The starting design was a 120-residue nanobody with no reliably predicted position on its target, a HAD domain-containing protein from Phaeodactylibacter xiamenensis.

Target sequence: MDKIIFLDLDGVLINPFPAWKPDEEDRDGYARFNPDCTAHLRTLLEAYPALKIVISSSRRVGKSLEELEAIFAFRGIKNKVIGKIPEPGEQYLSRAEEIVQYVGQQGLRHFLILDDDRSLLQLPTAYAPYLVLTEYRAGFDEACLEKAIGIVEGWENKT

Starting nanobody: QVQLQESGGGLVQAGGSLRLSCAASGSFFSILVMGWYRQAPGKEREFVAGIDDEGDTEYADSVKGRFTISRDNDTVYLQMNSLKPEDTAVYYCAAIVIDYRYYGEFQAYWGQGTQVTVSS

Folding the sequences together gives this model.
Amino acid sequence: MDKIIFLDLDGVLINPFPAWKPDEEDRDGYARFNPDCTAHLRTLLEAYPALKIVISSSRRVGKSLEELEAIFAFRGIKNKVIGKIPEPGEQYLSRAEEIVQYVGQQGLRHFLILDDDRSLLQLPTAYAPYLVLTEYRAGFDEACLEKAIGIVEGWENKT
Amino acid sequence: QVQLQESGGGLVQAGGSLRLSCAASGSFFSILVMGWYRQAPGKEREFVAGIDDEGDTEYADSVKGRFTISRDNDTVYLQMNSLKPEDTAVYYCAAIVIDYRYYGEFQAYWGQGTQVTVSS
């Protein structure tokens, strides 16, 4: 049974600090991920192998799942990206609405949201316990990792 | 789109001062970081100074103690004191923004550059 991370990129794994370098790319030609934030994500995924990734980032637009998986595999995160939130259609949806719709359509019971978008504080109250709100300069730092672990451990205590 | 407009460059004697400014304009964006790069003839563009939306600053080692970056909303300033001939370069304003028309992705924008010349 898959347990889902809704993963944003900008402000989570891609941040502009320190040593501010706009447009920096890795050797595969895609944006460089913050190595500390990426290492924290790997730690979480290794500790809880049932966790899988659904890409919620705007960077999903115009990319196949295979392309997204290749980007992550190049950065040491293999076989974890299993999906993306559907690309926007004619009807506009906020980030919160996209996640709520995906959760409902897939019947998800266990998920967490890694994102820096403060508009997500407006998620329905039932979703608030699953949000790890990052600060864009720090991204998925140690404190965020600890919060994510707490959420996942909370799934095991629910009876 | 975001557009960046620099001003304040010019000719100055060694030991002198200049103040650069850069104004961002456009719509549907939020600026996370603004800063300055410079490029001397025949050299690669190098970081000079940056400032984020909370006022935290970063400087290249070669300018620490001599240059001060500051920000007022969507305008960034670079106060350059104790100028040396090796500070001679084209200075480029840069910004990292969230552009909400492009799904909130971080995007980088550059100004056209302003010449700073320090004579001995």
């Amino acid at each position: 049974m898959d347990k889902i991370i809704f993963l944003d990129l900008d402000g989570v794994l891609i941040n502009p600090f320190p040593a501010w370098k706009p447009d920096e790319e890795d050797r595969d030609g895609y944006a460089r991920f913050n190595p500390d934030c990426t290492a924290h994500l790997r730690t979480l995924l290794e500790a809880y192998p049932a966790l899988k990734i659904v890409i919620s980032s705007s960077r999903r637009v115009g990319k196949s799942l295979e392309e997204l998986e290749a980007i992550f595999a190049f950065r040491g995160i293999k076989n974890k990206v299993i999906g993306k939130i559907p690309e926007p259609g004619e009807q506009y949806l906020s980030r919160a609405e996209e996640i709520v719709q995906y959760v409902g359509q897939q019947g998800l019971r266990h998920f967490l949201i890694l994102d820096d978008d403060r508009s997500l504080l407006q998620l329905p109250t039932a979703y608030a316990p699953y949000l790890v709100l990052t600060e864009y300069r720090a991204g998925f730092d140690e404190a965020c990792l600890e919060k994510a672990i707490g959420i996942v451990e909370g799934w095991e205590n629910k009876t | 789109q975001v557009q960046l407009q620099e001003s304040g460059g010019g000719l100055v004697q060694a030991g002198g001062s200049l103040r650069l400014s850069c104004a961002a304009s456009g719509s549907f964006f939020s600026i996370l970081v603004m800063g300055w790069y410079r490029q001397a003839p025949g050299k690669e563009r190098e970081f000079v100074a940056g400032i984020d939306d909370e006022g935290d600053t970063e400087y290249a080692d070669s300018v620490k103690g001599r240059f001060t970056i500051s920000r007022d909303n969507d305008t960034v300033y670079l106060q350059m004191n104790s100028l040396k001939p090796e500070d001679t370069a084209v200075y480029y304003c840069a910004a990292i923004v969230i552009d909400y028309r492009y799904y909130g992705e971080f995007q980088a924008y550059w100004g056209q550059g302003t010449q700073v010349t320090v004579s001995s």

Every structure, gain, loss and tie described here was computed rather than measured. Residues are numbered sequentially along each chain, not by an antibody scheme. Each variant was made from the best design so far, called the template.

## Variant 1: E54D

The binder was altered by E54D, which shortened an acidic side chain in CDR2. Its predicted grip on the target stayed about as it was, and the template was kept. Neither design settled into a dependable pose, so no contacts could be compared.

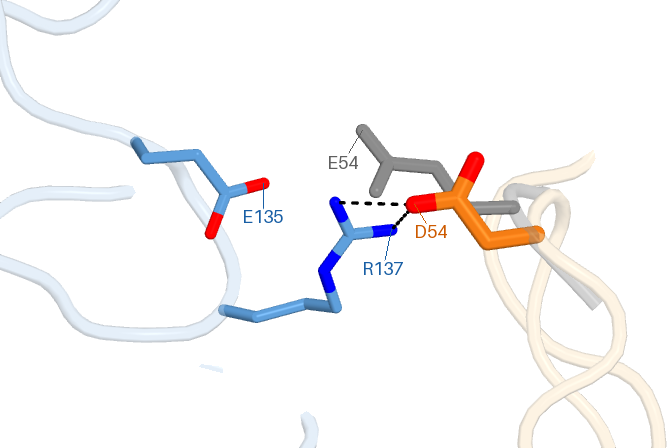
E54D is shown with target Glu135 and Arg137, with the old side chain gray, the new one orange and target residues blue. Only one of the repeated predictions is pictured each time, with dashes for its possible hydrogen bonds; the discussion ignores those that don't recur across predictions.

## Variant 2: V33R, G35L and F106L

For the binder carrying V33R and G35L in CDR1 and F106L in CDR3, the modelled association was disfavored relative to the template. Its placement remained uncertain, leaving no structural explanation and no single mutation to blame.

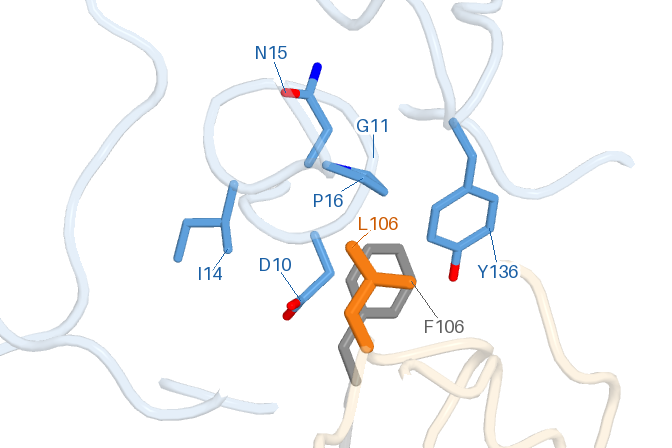
F106L is shown with target Asp10, Pro16, Tyr136 and their neighbors.

## Variant 3: A108G

A108G removed a methyl group from CDR3. This variant's affinity was estimated to be higher than the template's, and it became the new template. The nanobody now had a defined pose, with Gly108 just brushing target Pro22. Glycine's small size or backbone freedom may have let the loop settle there.

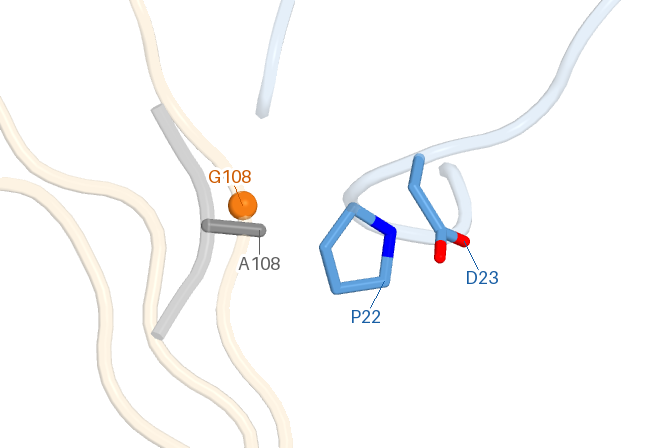
A108G is shown with target Pro22 and Asp23.

## Variant 4: I51T and F106I

Binder Ile51, in CDR2, had no lasting contact, whereas Phe106 lay against target Asp10, Gly11, Pro16 and Tyr136 and made a backbone hydrogen bond to Asp10. With I51T and F106I, predicted affinity fell, and the pose became uncertain. Isoleucine, branched close to the backbone, may have fitted the ring's site poorly, although I51T could also have contributed.

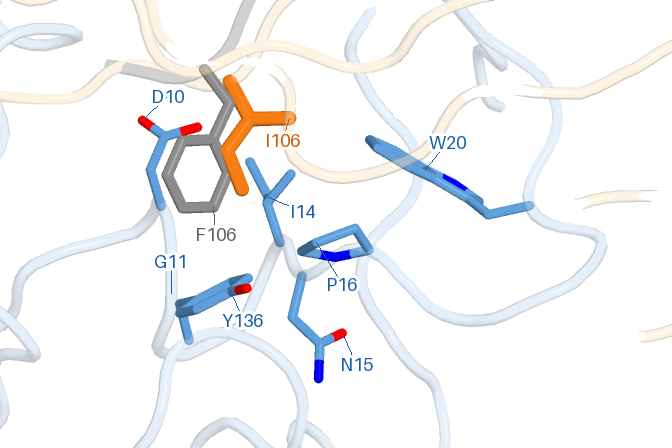
F106I is shown among target residues including Asp10, Pro16 and Tyr136.

## Variant 5: E54Q and G104D

Binder Glu54 grazed target Arg137, and Gly104 in CDR3 grazed target Asp10. After E54Q and G104D, the binder was predicted to bind about as well as before, so the template stayed.

Gln54 hydrogen-bonded to Arg137 and framework Trp110 met target Lys21, but Asp104 brought its negative charge near target Asp8. The new contacts and the repulsion may have cancelled.

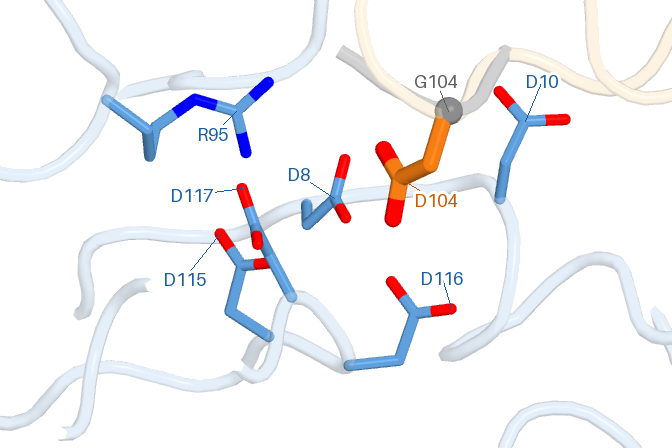
G104D is shown with target Asp8, Asp10, Arg95 and Asp115 to Asp117.

## Variant 6: A94F and Y103G

The binder was altered in CDR3 by A94F and Y103G. Ala94 had rested on target Pro22, and Tyr103 on target Tyr92 and Arg95. The computed grip tightened, and both mutations were carried forward.

Phe94 reached target Trp20 as well as Pro22, and binder Phe47 and Glu58 also closed on Trp20. Gly103 only skimmed target Ser58 and Arg95. Burying the large tryptophan ring plausibly helped, as might removing bulk at 103, but the two effects were not separated.

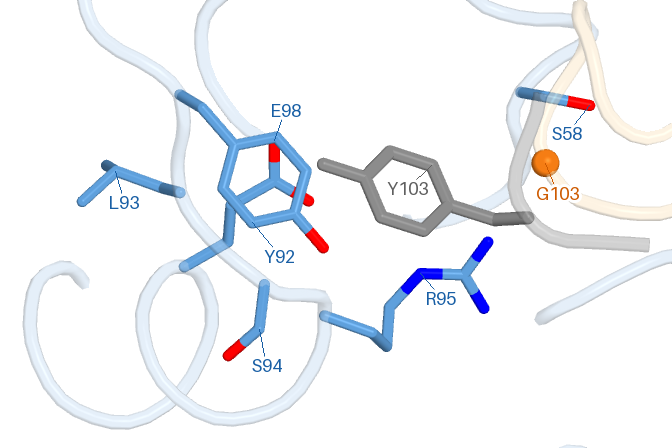
Y103G is shown with target Ser58, Tyr92, Arg95 and nearby residues.

## Variant 7: I96A and F106H

In CDR3, Ile96 touched target Pro16 and Pro22, while Phe106 nestled among target Asp10, Gly11, Ile14, Asn15, Pro16 and Tyr136. For the binder carrying I96A and F106H, predicted association was strongly disfavored relative to the template. No trustworthy pose remained. Trimming one hydrophobic side chain while making another more polar probably removed too much packing.

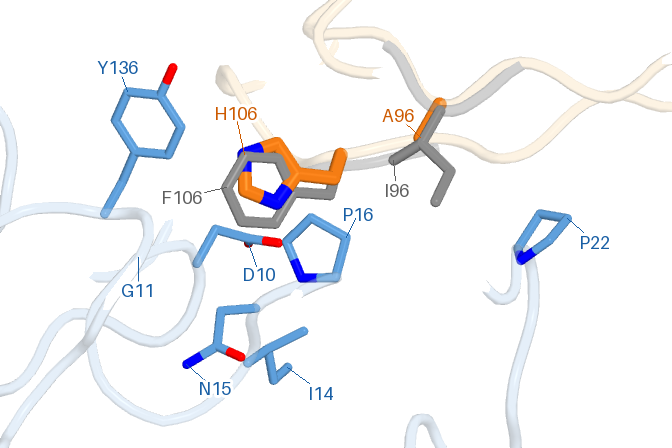
F106H and I96A are laid onto the earlier design's pose, near target Asp10, Pro16, Pro22 and Tyr136.

## Variant 8: E58K

E58K reversed the charge of a CDR2 residue lying against target Trp20. The variant's affinity was estimated to exceed the template's, and the mutation was kept.

Lys58 still lay on Trp20 and added a hydrogen bond to the backbone of target Pro18. Lysine likely suited the spot because its hydrocarbon stem can cover a ring while its amine donates to a carbonyl, which glutamate cannot do. Elsewhere, binder Ile96 reached Trp20, and binder Glu105 hydrogen-bonded to target Ser58.

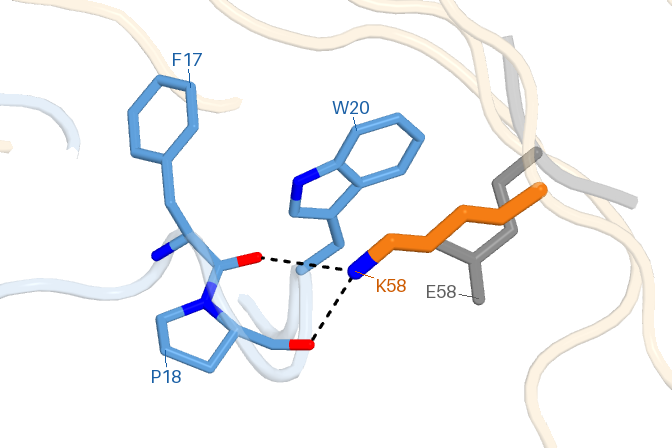
E58K is shown with target Phe17, Pro18 and Trp20.

## Variant 9: I98A and Y102R

In CDR3, Ile98 had no persistent target contact, and Tyr102 made a backbone hydrogen bond to target Ser58. With I98A and Y102R, computed affinity rose, and the pair entered the template.

Ala98 likewise had no steady partner, and Arg102 kept the backbone bond. Binder Ile96 gained contact with target Lys21, but contacts at the mutated positions did not explain the improvement.

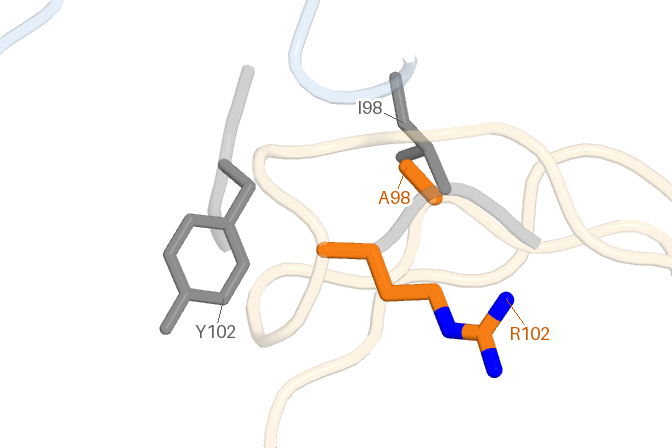
Y102R and I98A are shown with the old binder laid onto the new pose and no target residue close enough to draw.

## Variant 10: F106D

Binder Phe106 still occupied its site between target Asp10, Pro16 and Tyr136, with backbone hydrogen bonds to target Asp10 and Arg59. After F106D, the binder was expected to bind far worse.

Asp106 only touched and hydrogen-bonded to Tyr136. Hydrogen bonds from binder Asp53 to Tyr136 and from binder Arg102 to target Ser58 also disappeared. A short, charged side chain presumably left the site underfilled and was costly to bury beside Asp10.

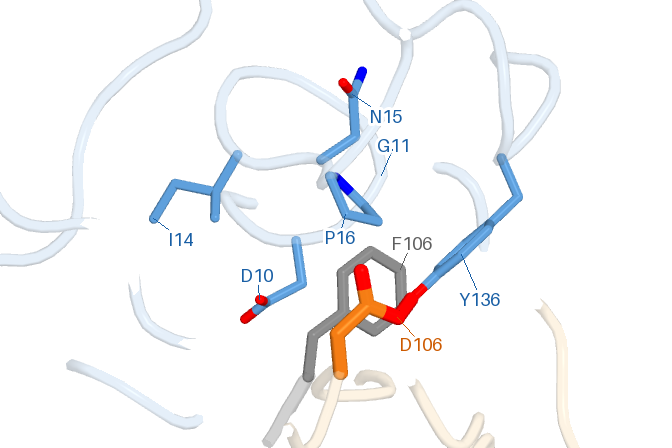
F106D is shown with target Asp10, Gly11, Ile14 to Pro16 and Tyr136.

## Variant 11: G108Q

The binder was altered by G108Q, where glycine had made a backbone hydrogen bond to target Asp23. Its modelled grip loosened greatly.

Gln108 pressed against target Pro22 and Asp23 and hydrogen-bonded to the Asp23 backbone, while binder Ile96 lost target Lys21. Since alanine had also fared worse than glycine, this position probably needed a close approach or a backbone shape that side chains hinder, whatever contacts they add.

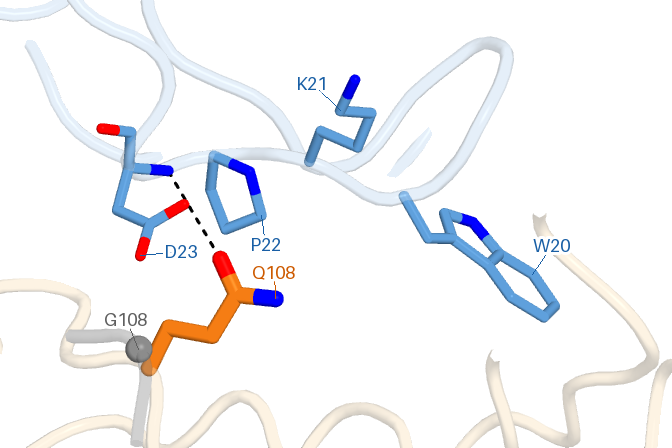
G108Q is shown with target Trp20 through Asp23.

## Variant 12: F106M

F106M replaced the ring lodged among target Asp10, Pro16 and Tyr136 with a flexible, nonpolar chain. For this binder, predicted association was on par with the template, which was retained.

Met106 kept the backbone bonds to target Asp10 and Arg59 and much of the packing, though not with target Gly11 or Ile14. The site thus seemed to need well-fitting hydrophobic bulk more than aromaticity.

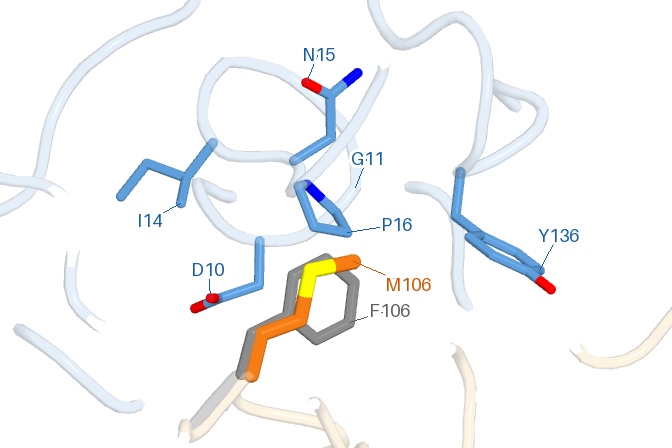
F106M is shown amid target residues including Asp10, Asn15, Pro16 and Tyr136.

## Variant 13: I31V, E54L and F94M

Binder Ile31, in CDR1, had no regular contact; Glu54 lay against target Arg137 in a salt bridge; and Phe94 covered target Trp20 and Pro22. The affinity of the variant with I31V, E54L and F94M was estimated to be higher than the template's, and all three were adopted.

Val31 made no regular contact either, Leu54 leaned on Arg137 without the salt bridge, and Met94 kept only Pro22. Binder Asp53 gained packing on target Tyr136, but Ile96 lost target Trp20 and Lys21, and Phe106 lost target Pro16. These shifts offered no clear explanation for the gain.

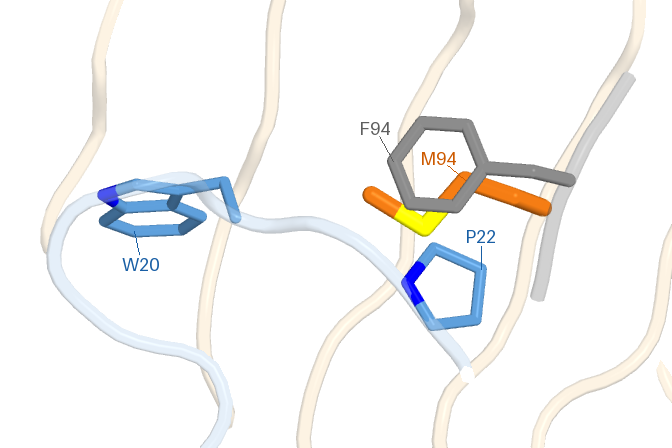
F94M is shown with target Trp20 and Pro22.

## Variant 14: G50D

Gly50, in CDR2, lay just within reach of target Trp20. With G50D, predicted affinity fell sharply.

Asp50 found no stable partner, and binder Val33, Phe47 and Asp52 all lost Trp20. New contacts of Val33 with target Pro16 and binder Ile96 with Trp20 did not compensate. Glycine had probably left room for the tryptophan, which a carboxylate both crowded and made more polar.

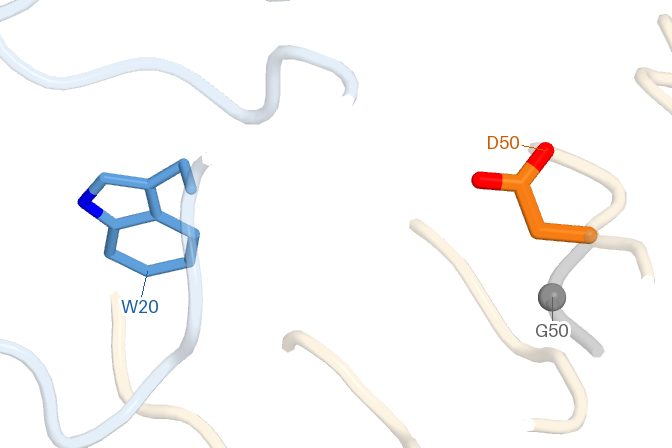
G50D is shown with target Trp20.

## Variant 15: L54I and F106T

Binder Leu54 touched target Arg137, and Phe106 touched target Asp10, Gly11, Asn15 and Tyr136. Given L54I and F106T, the binder ended up with weaker predicted binding.

Ile54 still met Arg137. Thr106 kept the backbone bond but traded packing for hydrogen bonds to Asp10 and Tyr136, and binder Asp53 lost hold of Tyr136. Binder Leu32 and Val33 gained target Pro16, and Tyr37 gained target Pro22. Lost bulk at 106 was a plausible cause, though it was not isolated from L54I.

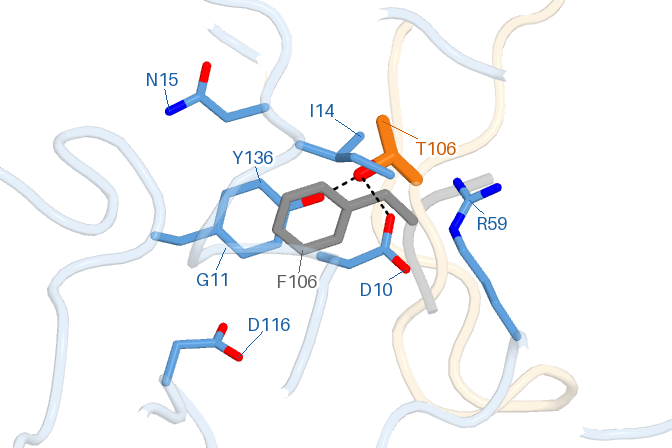
F106T is shown with target Asp10, Asn15, Tyr136 and surrounding residues.

## Variant 16: G103L

The binder was altered by G103L, where glycine had scarcely met target Ser58 and Arg95. Its computed grip loosened. Leu103 packed against both residues, but a bulky hydrophobic group may have suited this polar patch poorly or restricted the loop. That reading also fitted the earlier gain when Tyr103 was among the residues replaced.

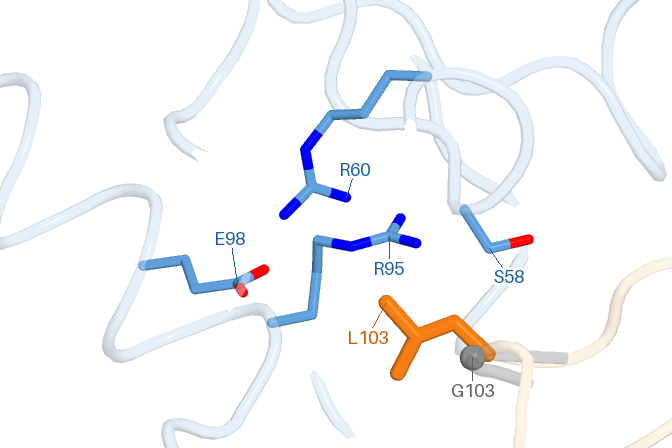
G103L is shown with target Ser58, Arg60, Arg95 and Glu98.

## Variant 17: D52M

Asp52, in CDR2, touched target Trp20 and formed a salt bridge with target Arg137. For the binder carrying D52M, modelled association was less favorable than for the template. Met52 contacted target Phe17, Trp20 and Arg137, but the wider packing apparently did not repay the lost charge pair.

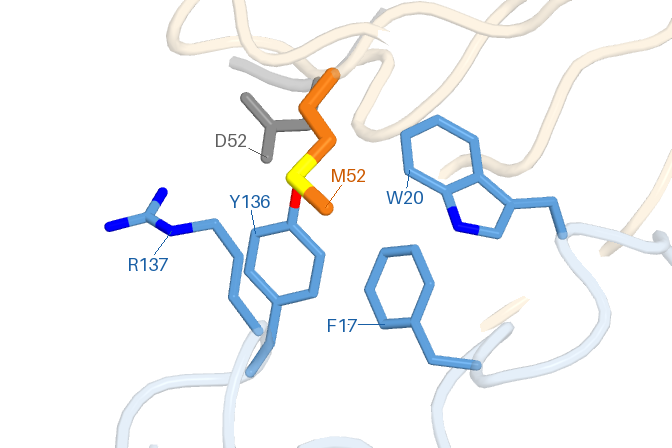
D52M is shown with target Phe17, Trp20, Tyr136 and Arg137.

## The final design and the target's preferences

Variant 13 was the best overall, with a confidently modelled interface and far better predicted binding than the start. It differed from the starting nanobody by I31V, E54L, E58K, A94M, I98A, Y102R, Y103G and A108G.

Final nanobody: QVQLQESGGGLVQAGGSLRLSCAASGSFFSVLVMGWYRQAPGKEREFVAGIDDLGDTKYADSVKGRFTISRDNDTVYLQMNSLKPEDTAVYYCMAIVADYRRGGEFQGYWGQGTQVTVSS

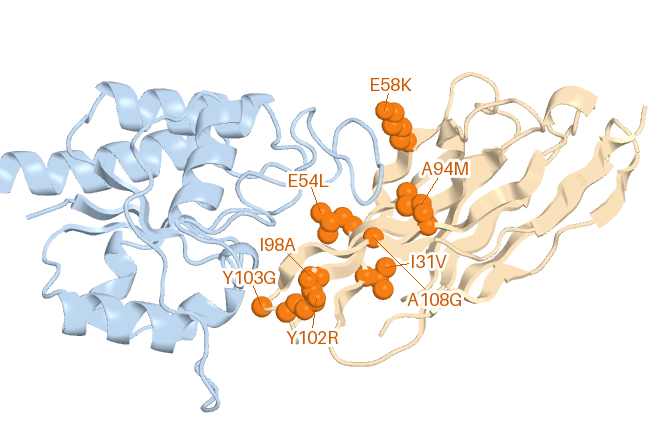
The final complex is shown with the target pale blue, the binder pale orange and side chains that differ from the start as orange spheres.

The predictions favored a binder that wrapped the target stretch from Pro16 to Asp23. Binder Val33, Phe47, Asp52 and Lys58 surrounded target Trp20, while the nonpolar Met94, Ile96 and Trp110 covered target Pro22. Hydrogen-bond donors, Lys58 and framework Tyr37, engaged that stretch's backbone.

Between target Asp10 and Tyr136, they favored phenylalanine or methionine at binder position 106. Aspartate was strongly disfavored there; leucine, isoleucine, histidine and threonine also lost, but only alongside other mutations. Facing target Arg137, binder Asp52 and Asp53 supplied salt bridges, and replacing Asp52 with methionine was costly, whereas position 54 could do without a charge. Binder Arg102, through a backbone bond, and Glu105 held target Ser58.

Finally, the predictions favored glycine at binder positions 50, 103 and 108. The changes to avoid were adding side chains at those positions, even when they made new contacts, and placing an acid in the spaces occupied by target Trp20 or binder Phe106.